Mutating a minibinder against a thioredoxin-like protein

The target is a thioredoxin-like fold domain-containing protein from Betaproteobacteria, or possibly one domain of it.

Target sequence: MAHRKPSLVHPIDESDHALGSPDAPIAVVEYADFECPYCAEAAPGIRLMLARYGGQVRYAFRHFPLEDVHPHALAAAEASECAAAQGQFWPMHDLLYRRQGKLTRTDLNGYAREVGLEAKRFEREMNGQAYVEKIREQYRVGRQSRVRSTPGIFVNGQLLDVAFDLQVLYDAIDAAS

Its site is mostly helical, taking in residues from Glu41 to Tyr53, Asp94 to Arg98, and Asp165 to Asp174. The binder has 65 residues.

Starting binder: MSAVEINLLQLKGFSKEEAIEVAKEYLKPFYSEEEMREALNRLIESGEIEESREEFEELIEFLYR

Predicted starting complex, target first:
């Protein structure tokens, strides 16, 4: 077997929750878990990365709930997709990380109200697991791309070193520039 | 170095006005004033911040007033 670094199986496309310019020369893809403390630590740094690199970077967030160790990760991911369906993915994404110790269904219902979601639609879609298939597919593709822990971050299709470090991300972007 | 310390140091890559705006938008929602001041103190103690200490102190004061 070749000793190449893992490569991203699925490039950024129109279905991704993305920030930055669609024409950016550098693609950053994150597979993340809303209950992972390292992902919460990474979130503000990723926003600074986007601000620092202007139109040079396009960033996409993808789900990778580690359900075997994080009991609320799937429901939090579902809540973010419910928010996305109402145009509020990024406000919910940020709130889920800021309140990471409180991700019970009751907590998630409260967050939906905070970001201005229509409550009956949110409850219906959560109860029916309207977006679980999307989330599970992103998990499966992340596994195919050799993500084993979160955050799993790719820069131009190459998976960063095993432990996320914001300086490692900045160095990888600088090297790709 | 902690994530807060790294993020504070990255503000050096911005102009003074830009640093205030990015910190307000992307750091303040995630960190308390105490967390930011503790991180600044650690960066000063480690020598990572010497010549720009006053700029960082002013920035934190502005963010949380």
């Amino acid at each position: 077997m070749a000793h190449r670094k893992p490569s991203l199986v699925h490039p950024i496309d129109e279905s991704d929750h993305a920030l930055g310019s669609p024409d950016a020369p550098i693609a950053v893809v994150e597979y993340a878990d809303f209950e992972c403390p390292y992902c919460a630590e990474a979130a503000p740094g990723i926003r600074l990365m986007l601000a620092r690199y202007g139109g040079q970077v396009r960033y996409a967030f993808r789900h990778f709930p580690l359900e075997d160790v994080h009991p609320h990760a799937l429901a939090a991911a579902e809540a973010s997709e419910c928010a996305a369906a109402q145009g509020q993915f990024w406000p919910m994404h940020d709130l889920l990380y800021r309140r990471q110790g409180k991700l019970t269904r009751t907590d998630l219902n409260g967050y939906a109200r905070e970001v201005g979601l229509e409550a009956k639609r949110f409850e219906r879609e959560m109860n029916g697991q309207a977006y679980v298939e999307k989330i599970r597919e992103q998990y499966r593709v992340g596994r195919q791309s050799r993500v084993r822990s979160t955050p799993g971050i790719f820069v131009n299709g190459q998976l960063l070193d095993v432990a996320f470090d914001l300086q490692v991300l900045y160095d990888a972007i600088d090297a790709a520039s | 170095m902690s994530a807060v310390e790294i993020n504070l140091l990255q503000l050096k890559g911005f102009s003074k006005e830009e640093a205030i705006e990015v910190a307000k938008e992307y750091l303040k929602p995630f960190y308390s004033e105490e967390e930011m001041r503790e991180a600044l103190n650690r960066l000063i103690e480690s020598g990572e911040i010497e010549e720009s200490r006053e700029e960082f102190e002013e920035l934190i004061e502005f963010l949380y007033r």

All structures and binding effects described here are computed, not measured. Mutations are always in the binder, and target residues are marked as such. Each design is built on and compared with the baseline, the best design so far.

1. Q: What does Ile6Lys + Asn7Gln + Tyr26Trp do to the starting binder? A: It is predicted to destabilize the complex. Originally, Ile6 and Asn7 in helix 1 lie against target Leu166 and Leu48, and Tyr26 in helix 2 against target Arg47 and Ala51. A charge beside a leucine or a bulkier ring could be unwelcome, but the variant cannot be placed reliably enough to tell.

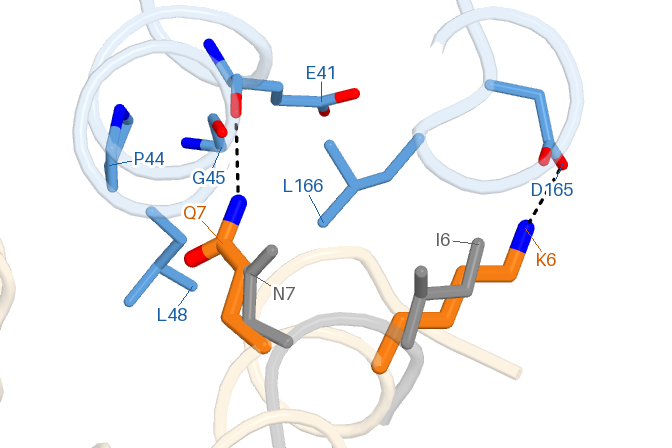
Asn7Gln and Ile6Lys near target Leu48 and Leu166, with old side chains gray, new ones orange and target residues blue. Only one of the repeated predictions is pictured each time, with dashes for its possible hydrogen bonds; the description keeps to bonds found in a majority of the models.

2. Q: How does Leu27Phe + Tyr31Phe fare? A: This design scores far below the baseline. Leu27 in helix 2 normally meets target Leu48, and Tyr31 in the following loop meets target Pro44. The mutations add bulk to the first and remove a hydroxyl from the second. With no dependable model of the complex, the cause stays open.

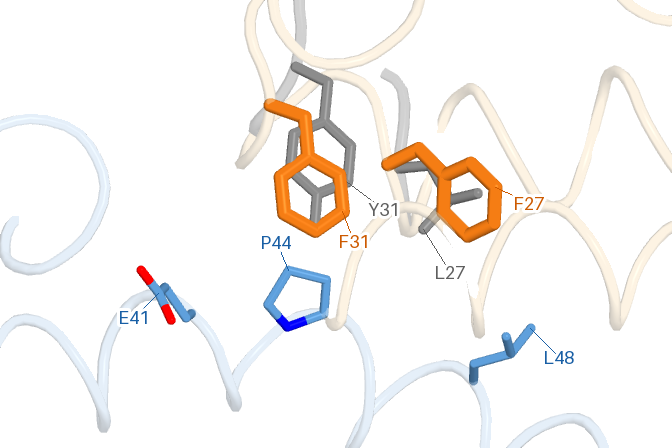
Tyr31Phe and Leu27Phe beside target Glu41, Pro44 and Leu48.

3. Q: What is the effect of Ile6Val + Leu27Val? A: The pair is predicted to be deleterious. Each mutation trims a carbon from a side chain touching a target leucine, Leu166 and Leu48 respectively. Valine may reach less well and is less at home in helices, though the binding mode is too uncertain to check. The starting binder remains the baseline.

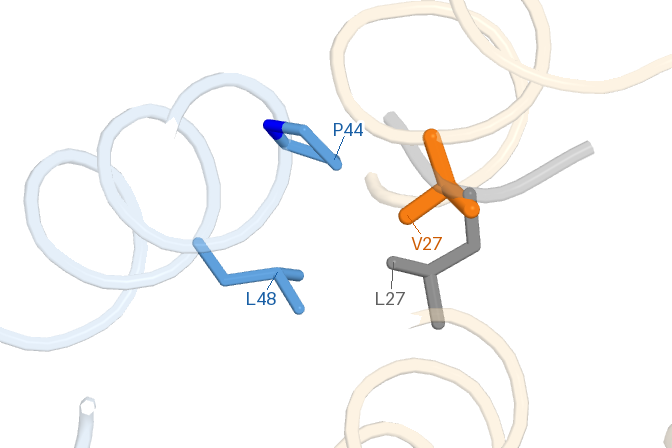
Leu27Val beside target Pro44 and Leu48.

4. Q: What follows from Gly13Arg + Pro29Arg + Phe30Trp? A: The design is predicted to bind more tightly and becomes the baseline. In helix 2, Trp30 retains phenylalanine's contacts with target Ala43, Pro44, Asp94 and Arg98 and adds target Tyr97, suggesting room for a broader ring. Arg29 preserves the backbone hydrogen bond with target Arg98. In helix 1, where glycine had no stable partner, Arg13 lies against target Arg52 despite their like charges. Ile6 and Asn7 also gain contact with target Tyr170. No single mutation can be credited.

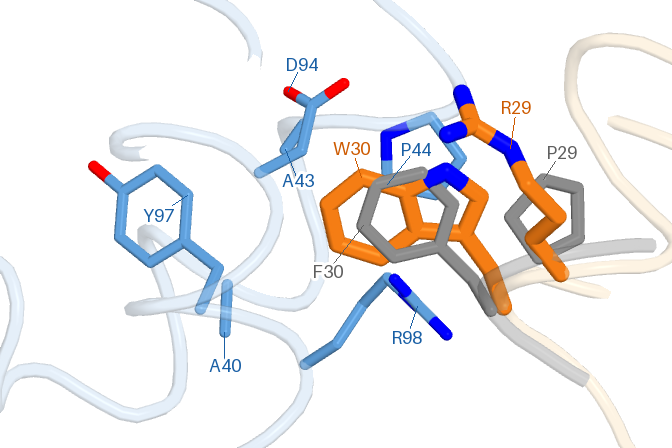
Phe30Trp and Pro29Arg with target Ala43, Pro44, Asp94, Tyr97 and Arg98.

5. Q: How does Gln10Met + Leu27Met compare? A: It is predicted to stabilize the complex, and both methionines are carried forward. Gln10 in helix 1 hydrogen-bonds to target Arg52 and touches target Tyr170. Met10 gives up the bond but nestles against target Leu48, Arg52 and Tyr170, so a flexible nonpolar chain may suit this spot. Met27 keeps leucine's contact with target Leu48, and Arg13's charge is no longer close to that of target Arg52.

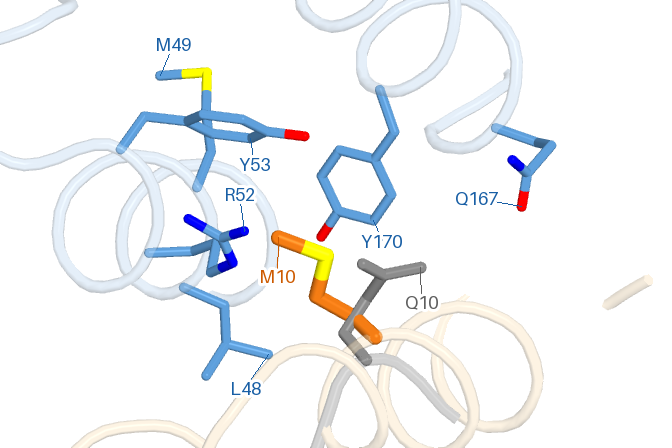
Gln10Met among target Leu48, Arg52, Tyr53 and Tyr170.

6. Q: What does Ala3Leu + Ile6His do in helix 1? A: Much weaker binding is predicted. In the baseline, Ala3 sits against target Glu41, and Ile6 against target Leu166 and Tyr170. Leucine might crowd the first site, and polar histidine might suit the second poorly, but no trustworthy arrangement emerges to confirm either idea.

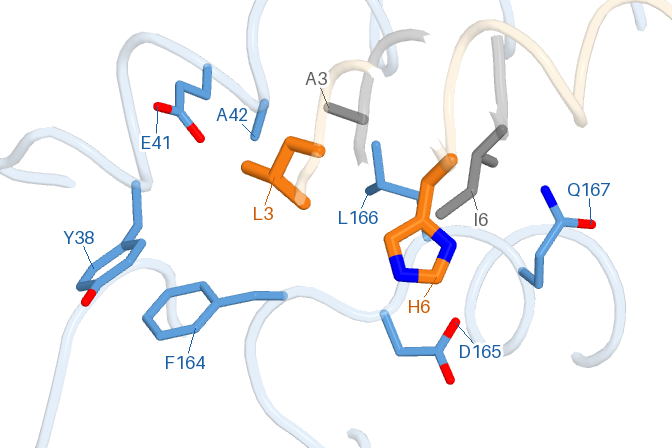
Ile6His and Ala3Leu near target Glu41, Asp165 and Leu166.

7. Q: Where does Val4Thr + Tyr26Ile + Ser46Lys stand? A: It scores below the baseline and is not kept. Ile26 holds tyrosine's contacts with target Arg47 and Leu48 and adds target Pro44. Position 4 in helix 1 and position 46 in helix 3 have no lasting target contact before or after. Arg13 stops resting on target Arg52, while their charges come close. These changes do not clearly identify a cause.

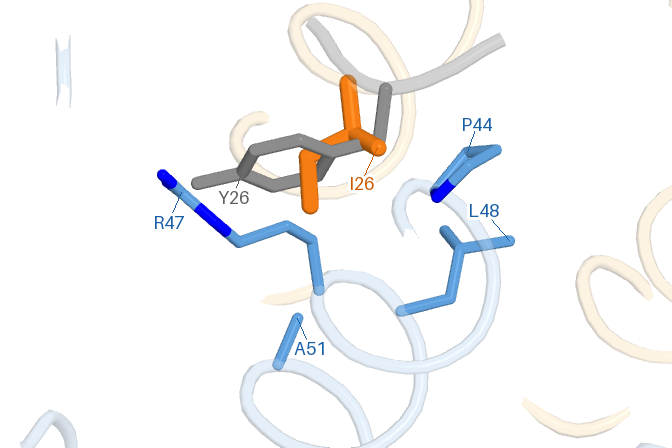
Tyr26Ile beside target Pro44, Arg47, Leu48 and Ala51.

8. Q: What is the result of Arg13Trp + Val22Ile? A: The pair is predicted to be strongly deleterious. Baseline Arg13 makes a salt bridge with target Asp174, a hydrogen bond to target Tyr53 and a backbone hydrogen bond with target Arg52. Trp13 merely leans on target Arg52. In helix 2, Ile22 keeps valine's contact with target Leu48 and adds target Ala51. The lost polar network is the likelier explanation.

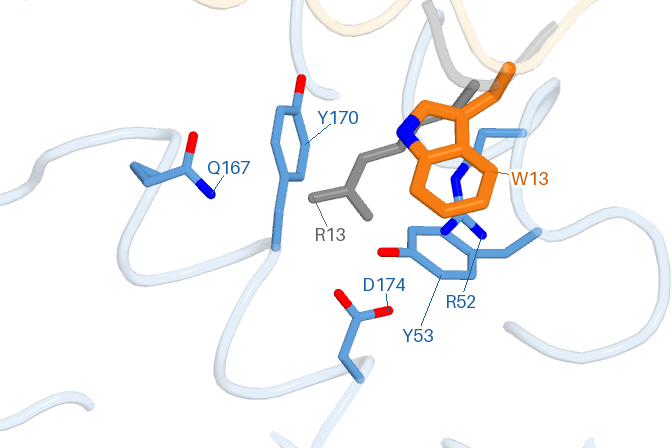
Arg13Trp near target Arg52, Tyr53 and Asp174.

9. Q: How does the complex respond to Arg13Met + Phe14Tyr? A: It is predicted to be greatly destabilized. Methionine cannot form Arg13's salt bridge, and tyrosine adds a hydroxyl to the loop residue lying on target Ala51 and Arg52. Either could matter, but the variant's own contacts cannot be modelled with confidence.

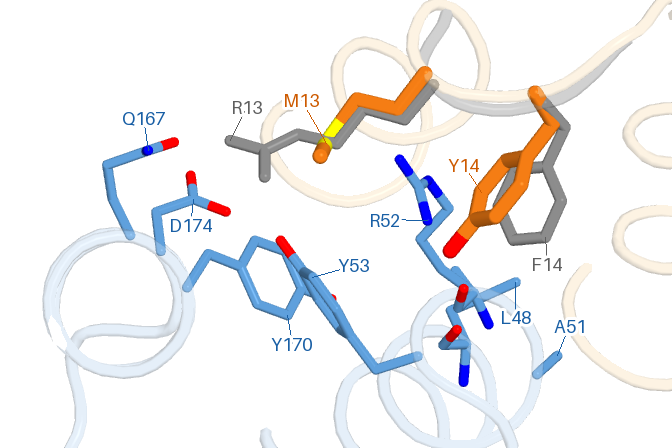
Arg13Met and Phe14Tyr, overlaid on the baseline pose, near target Ala51, Arg52, Tyr53 and Asp174.

10. Q: What comes of Phe14Ile + Arg29Phe? A: This design is predicted to bind more weakly. Ile14 retains target Ala51 and Arg52 and adds target Leu48, while Phe29 replaces a like-charge encounter with target Arg98 by packing against it. Both look reasonable locally. However, Ile6 loses target Leu166, Tyr26 loses target Leu48, and Arg13's charge nears target Arg52, so the cost may lie elsewhere in the interface.

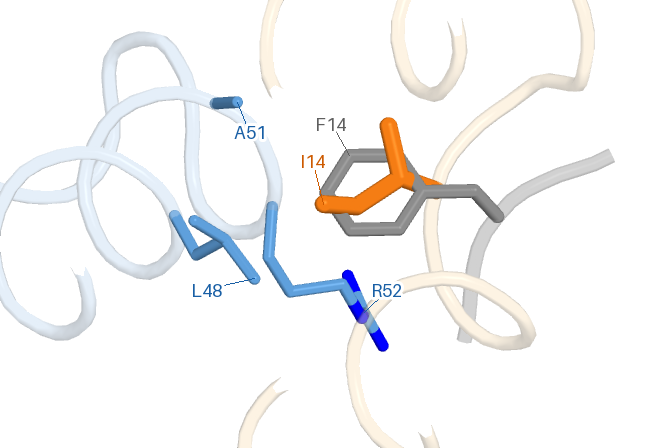
Phe14Ile beside target Leu48, Ala51 and Arg52.

11. Q: What does Tyr26Ile + Ser46Lys do? A: It is predicted to be beneficial and becomes the baseline. Ile26 adds target Pro44 to tyrosine's partners, target Arg47 and Leu48, suggesting that a compact branched chain fits here. Arg29 gains a salt bridge with target Asp94, and Tyr31 gains contact with target Pro44. Lys46, like serine, has no steady partner. Design 7 differs only by Val4Thr, which implicates that mutation in the earlier loss, although no direct contact explains it.

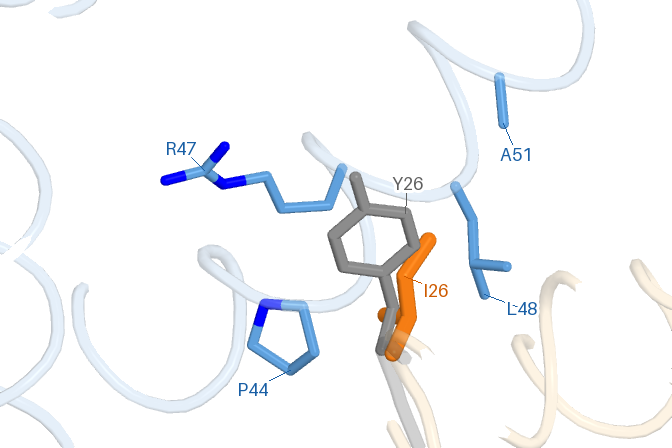
Tyr26Ile with target Pro44, Arg47, Leu48 and Ala51.

12. Q: How does Arg13Gly + Trp30Phe, which restores two starting residues, compare? A: It scores far below the baseline. Gly13 loses all of arginine's bonds with target Arg52, Tyr53 and Asp174. Phe30 still touches target Ala43, Pro44 and Arg98 but lacks tryptophan's contacts with target Asp94 and Tyr97. Both losses plausibly contribute, in unknown proportion.

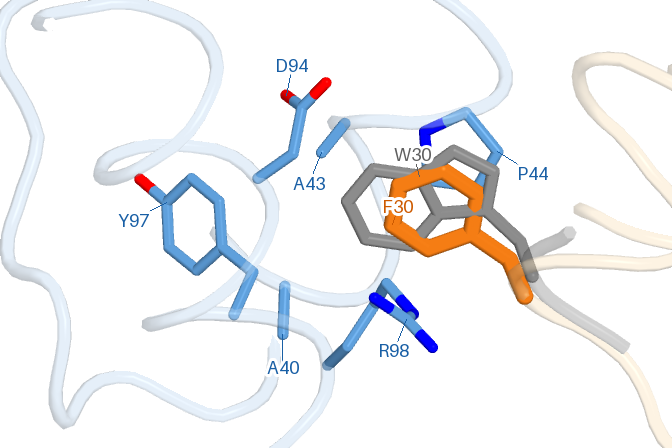
Trp30Phe near target Ala43, Pro44, Asp94, Tyr97 and Arg98.

13. Q: What happens with Phe14Leu + Ile26Phe + Trp30Lys? A: The binder is predicted to bind far more weakly. Lys30 holds none of tryptophan's contacts, and Leu14 keeps target Ala51 but loses target Leu48 and Arg52. The binder shifts, with Phe26 leaving target Arg47 and reaching target Gly45 and Leu166, while Ile6 loses target Leu166 and Tyr170. Removing the broad ring at position 30 may help unseat it.

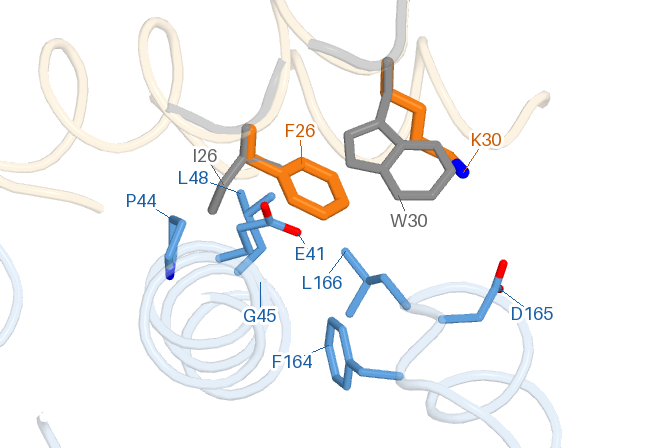
Ile26Phe and Trp30Lys, with the old binder overlaid on the new pose, near target Pro44, Gly45, Leu48 and Leu166.

14. Q: What is the effect of Ile6Ala + Ile26Tyr + Arg29His? A: A large destabilization of the complex is predicted. Ala6 keeps target Leu166 but no longer reaches target Tyr170, and Tyr26 gives up target Pro44. His29 only grazes target Arg98, without the backbone hydrogen bond or the salt bridge to target Asp94. A new hydrogen bond from Tyr31 to the backbone of target Glu41 apparently cannot compensate.

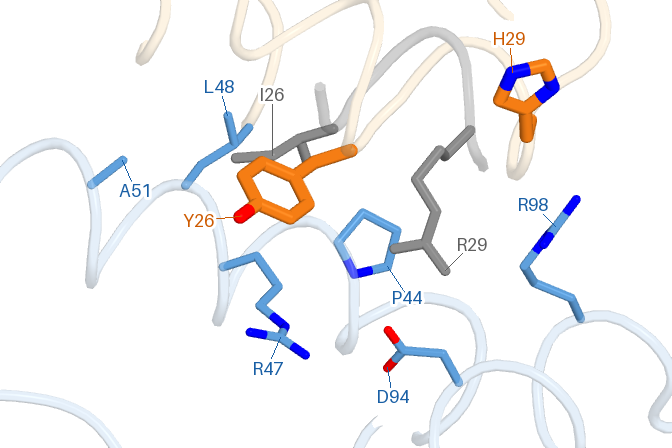
Ile26Tyr and Arg29His near target Pro44, Arg47, Leu48, Asp94 and Arg98.

15. Q: How does Arg13His + Phe14Trp fare? A: It is predicted to be highly deleterious. Histidine is shorter than arginine and mostly uncharged, so it is a poor stand-in opposite target Asp174. Tryptophan may be too large where Phe14 meets target Leu48, Ala51 and Arg52. Both ideas are tentative because the variant's placement is unresolved.

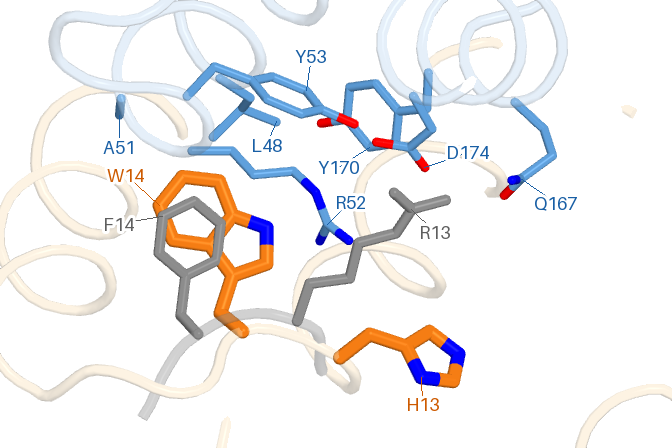
Phe14Trp and Arg13His near target Leu48, Ala51, Arg52 and Asp174.

16. Q: What does Ile26Phe + Trp30Val do in helix 2? A: The design scores far below the baseline. Phenylalanine brings a rigid ring to Ile26's place against target Pro44, Arg47 and Leu48, and valine is probably too small to cover Trp30's patch, which extends to target Tyr97 and Arg98. No reliable complex is available to separate these effects.

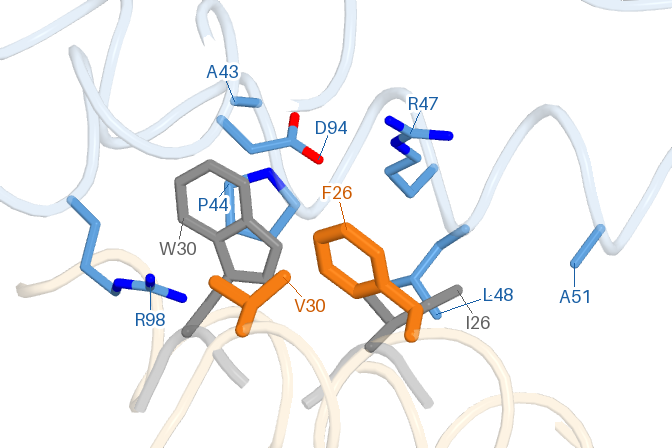
Trp30Val and Ile26Phe near target Pro44, Arg47, Leu48, Asp94 and Arg98.

The best overall is design 11, carrying Gln10Met + Gly13Arg + Tyr26Ile + Leu27Met + Pro29Arg + Phe30Trp + Ser46Lys. It scores far above the starting binder, and its interface is predicted with confidence.

Final binder: MSAVEINLLMLKRFSKEEAIEVAKEIMKRWYSEEEMREALNRLIEKGEIEESREEFEELIEFLYR

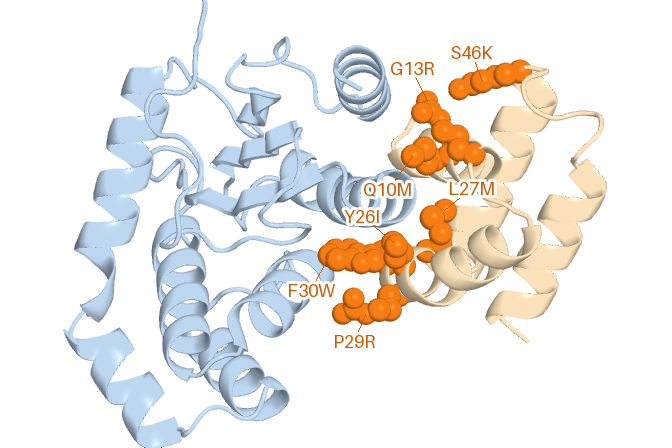
The final complex, with the target pale blue, the binder pale orange and side chains that differ from the start as orange spheres.

What does this target want from a binder? The predictions favor a nonpolar center: Ile6 and Met10 against target Tyr170, with Ile6 also on target Leu166, Phe14 on target Leu48, Ala51 and Arg52, and Ile26 on target Pro44, Arg47 and Leu48. They favor a broad aromatic, Trp30, over the patch running from target Ala43 and Pro44 to Tyr97 and Arg98. Around these, they favor long positive side chains that reach acidic partners, Arg13 to target Asp174 and Arg29 to target Asp94, even with target arginines nearby. Asn7 adds a hydrogen bond to target Tyr170.

The predictions disfavor designs that replace Arg13 or Phe14, make position 6 smaller or polar, put a ring in place of Ile26 or Arg29, swap Trp30 for a smaller or charged residue, or introduce Val4Thr. Because mutations come in groups, most of these preferences are inferences about the individual positions.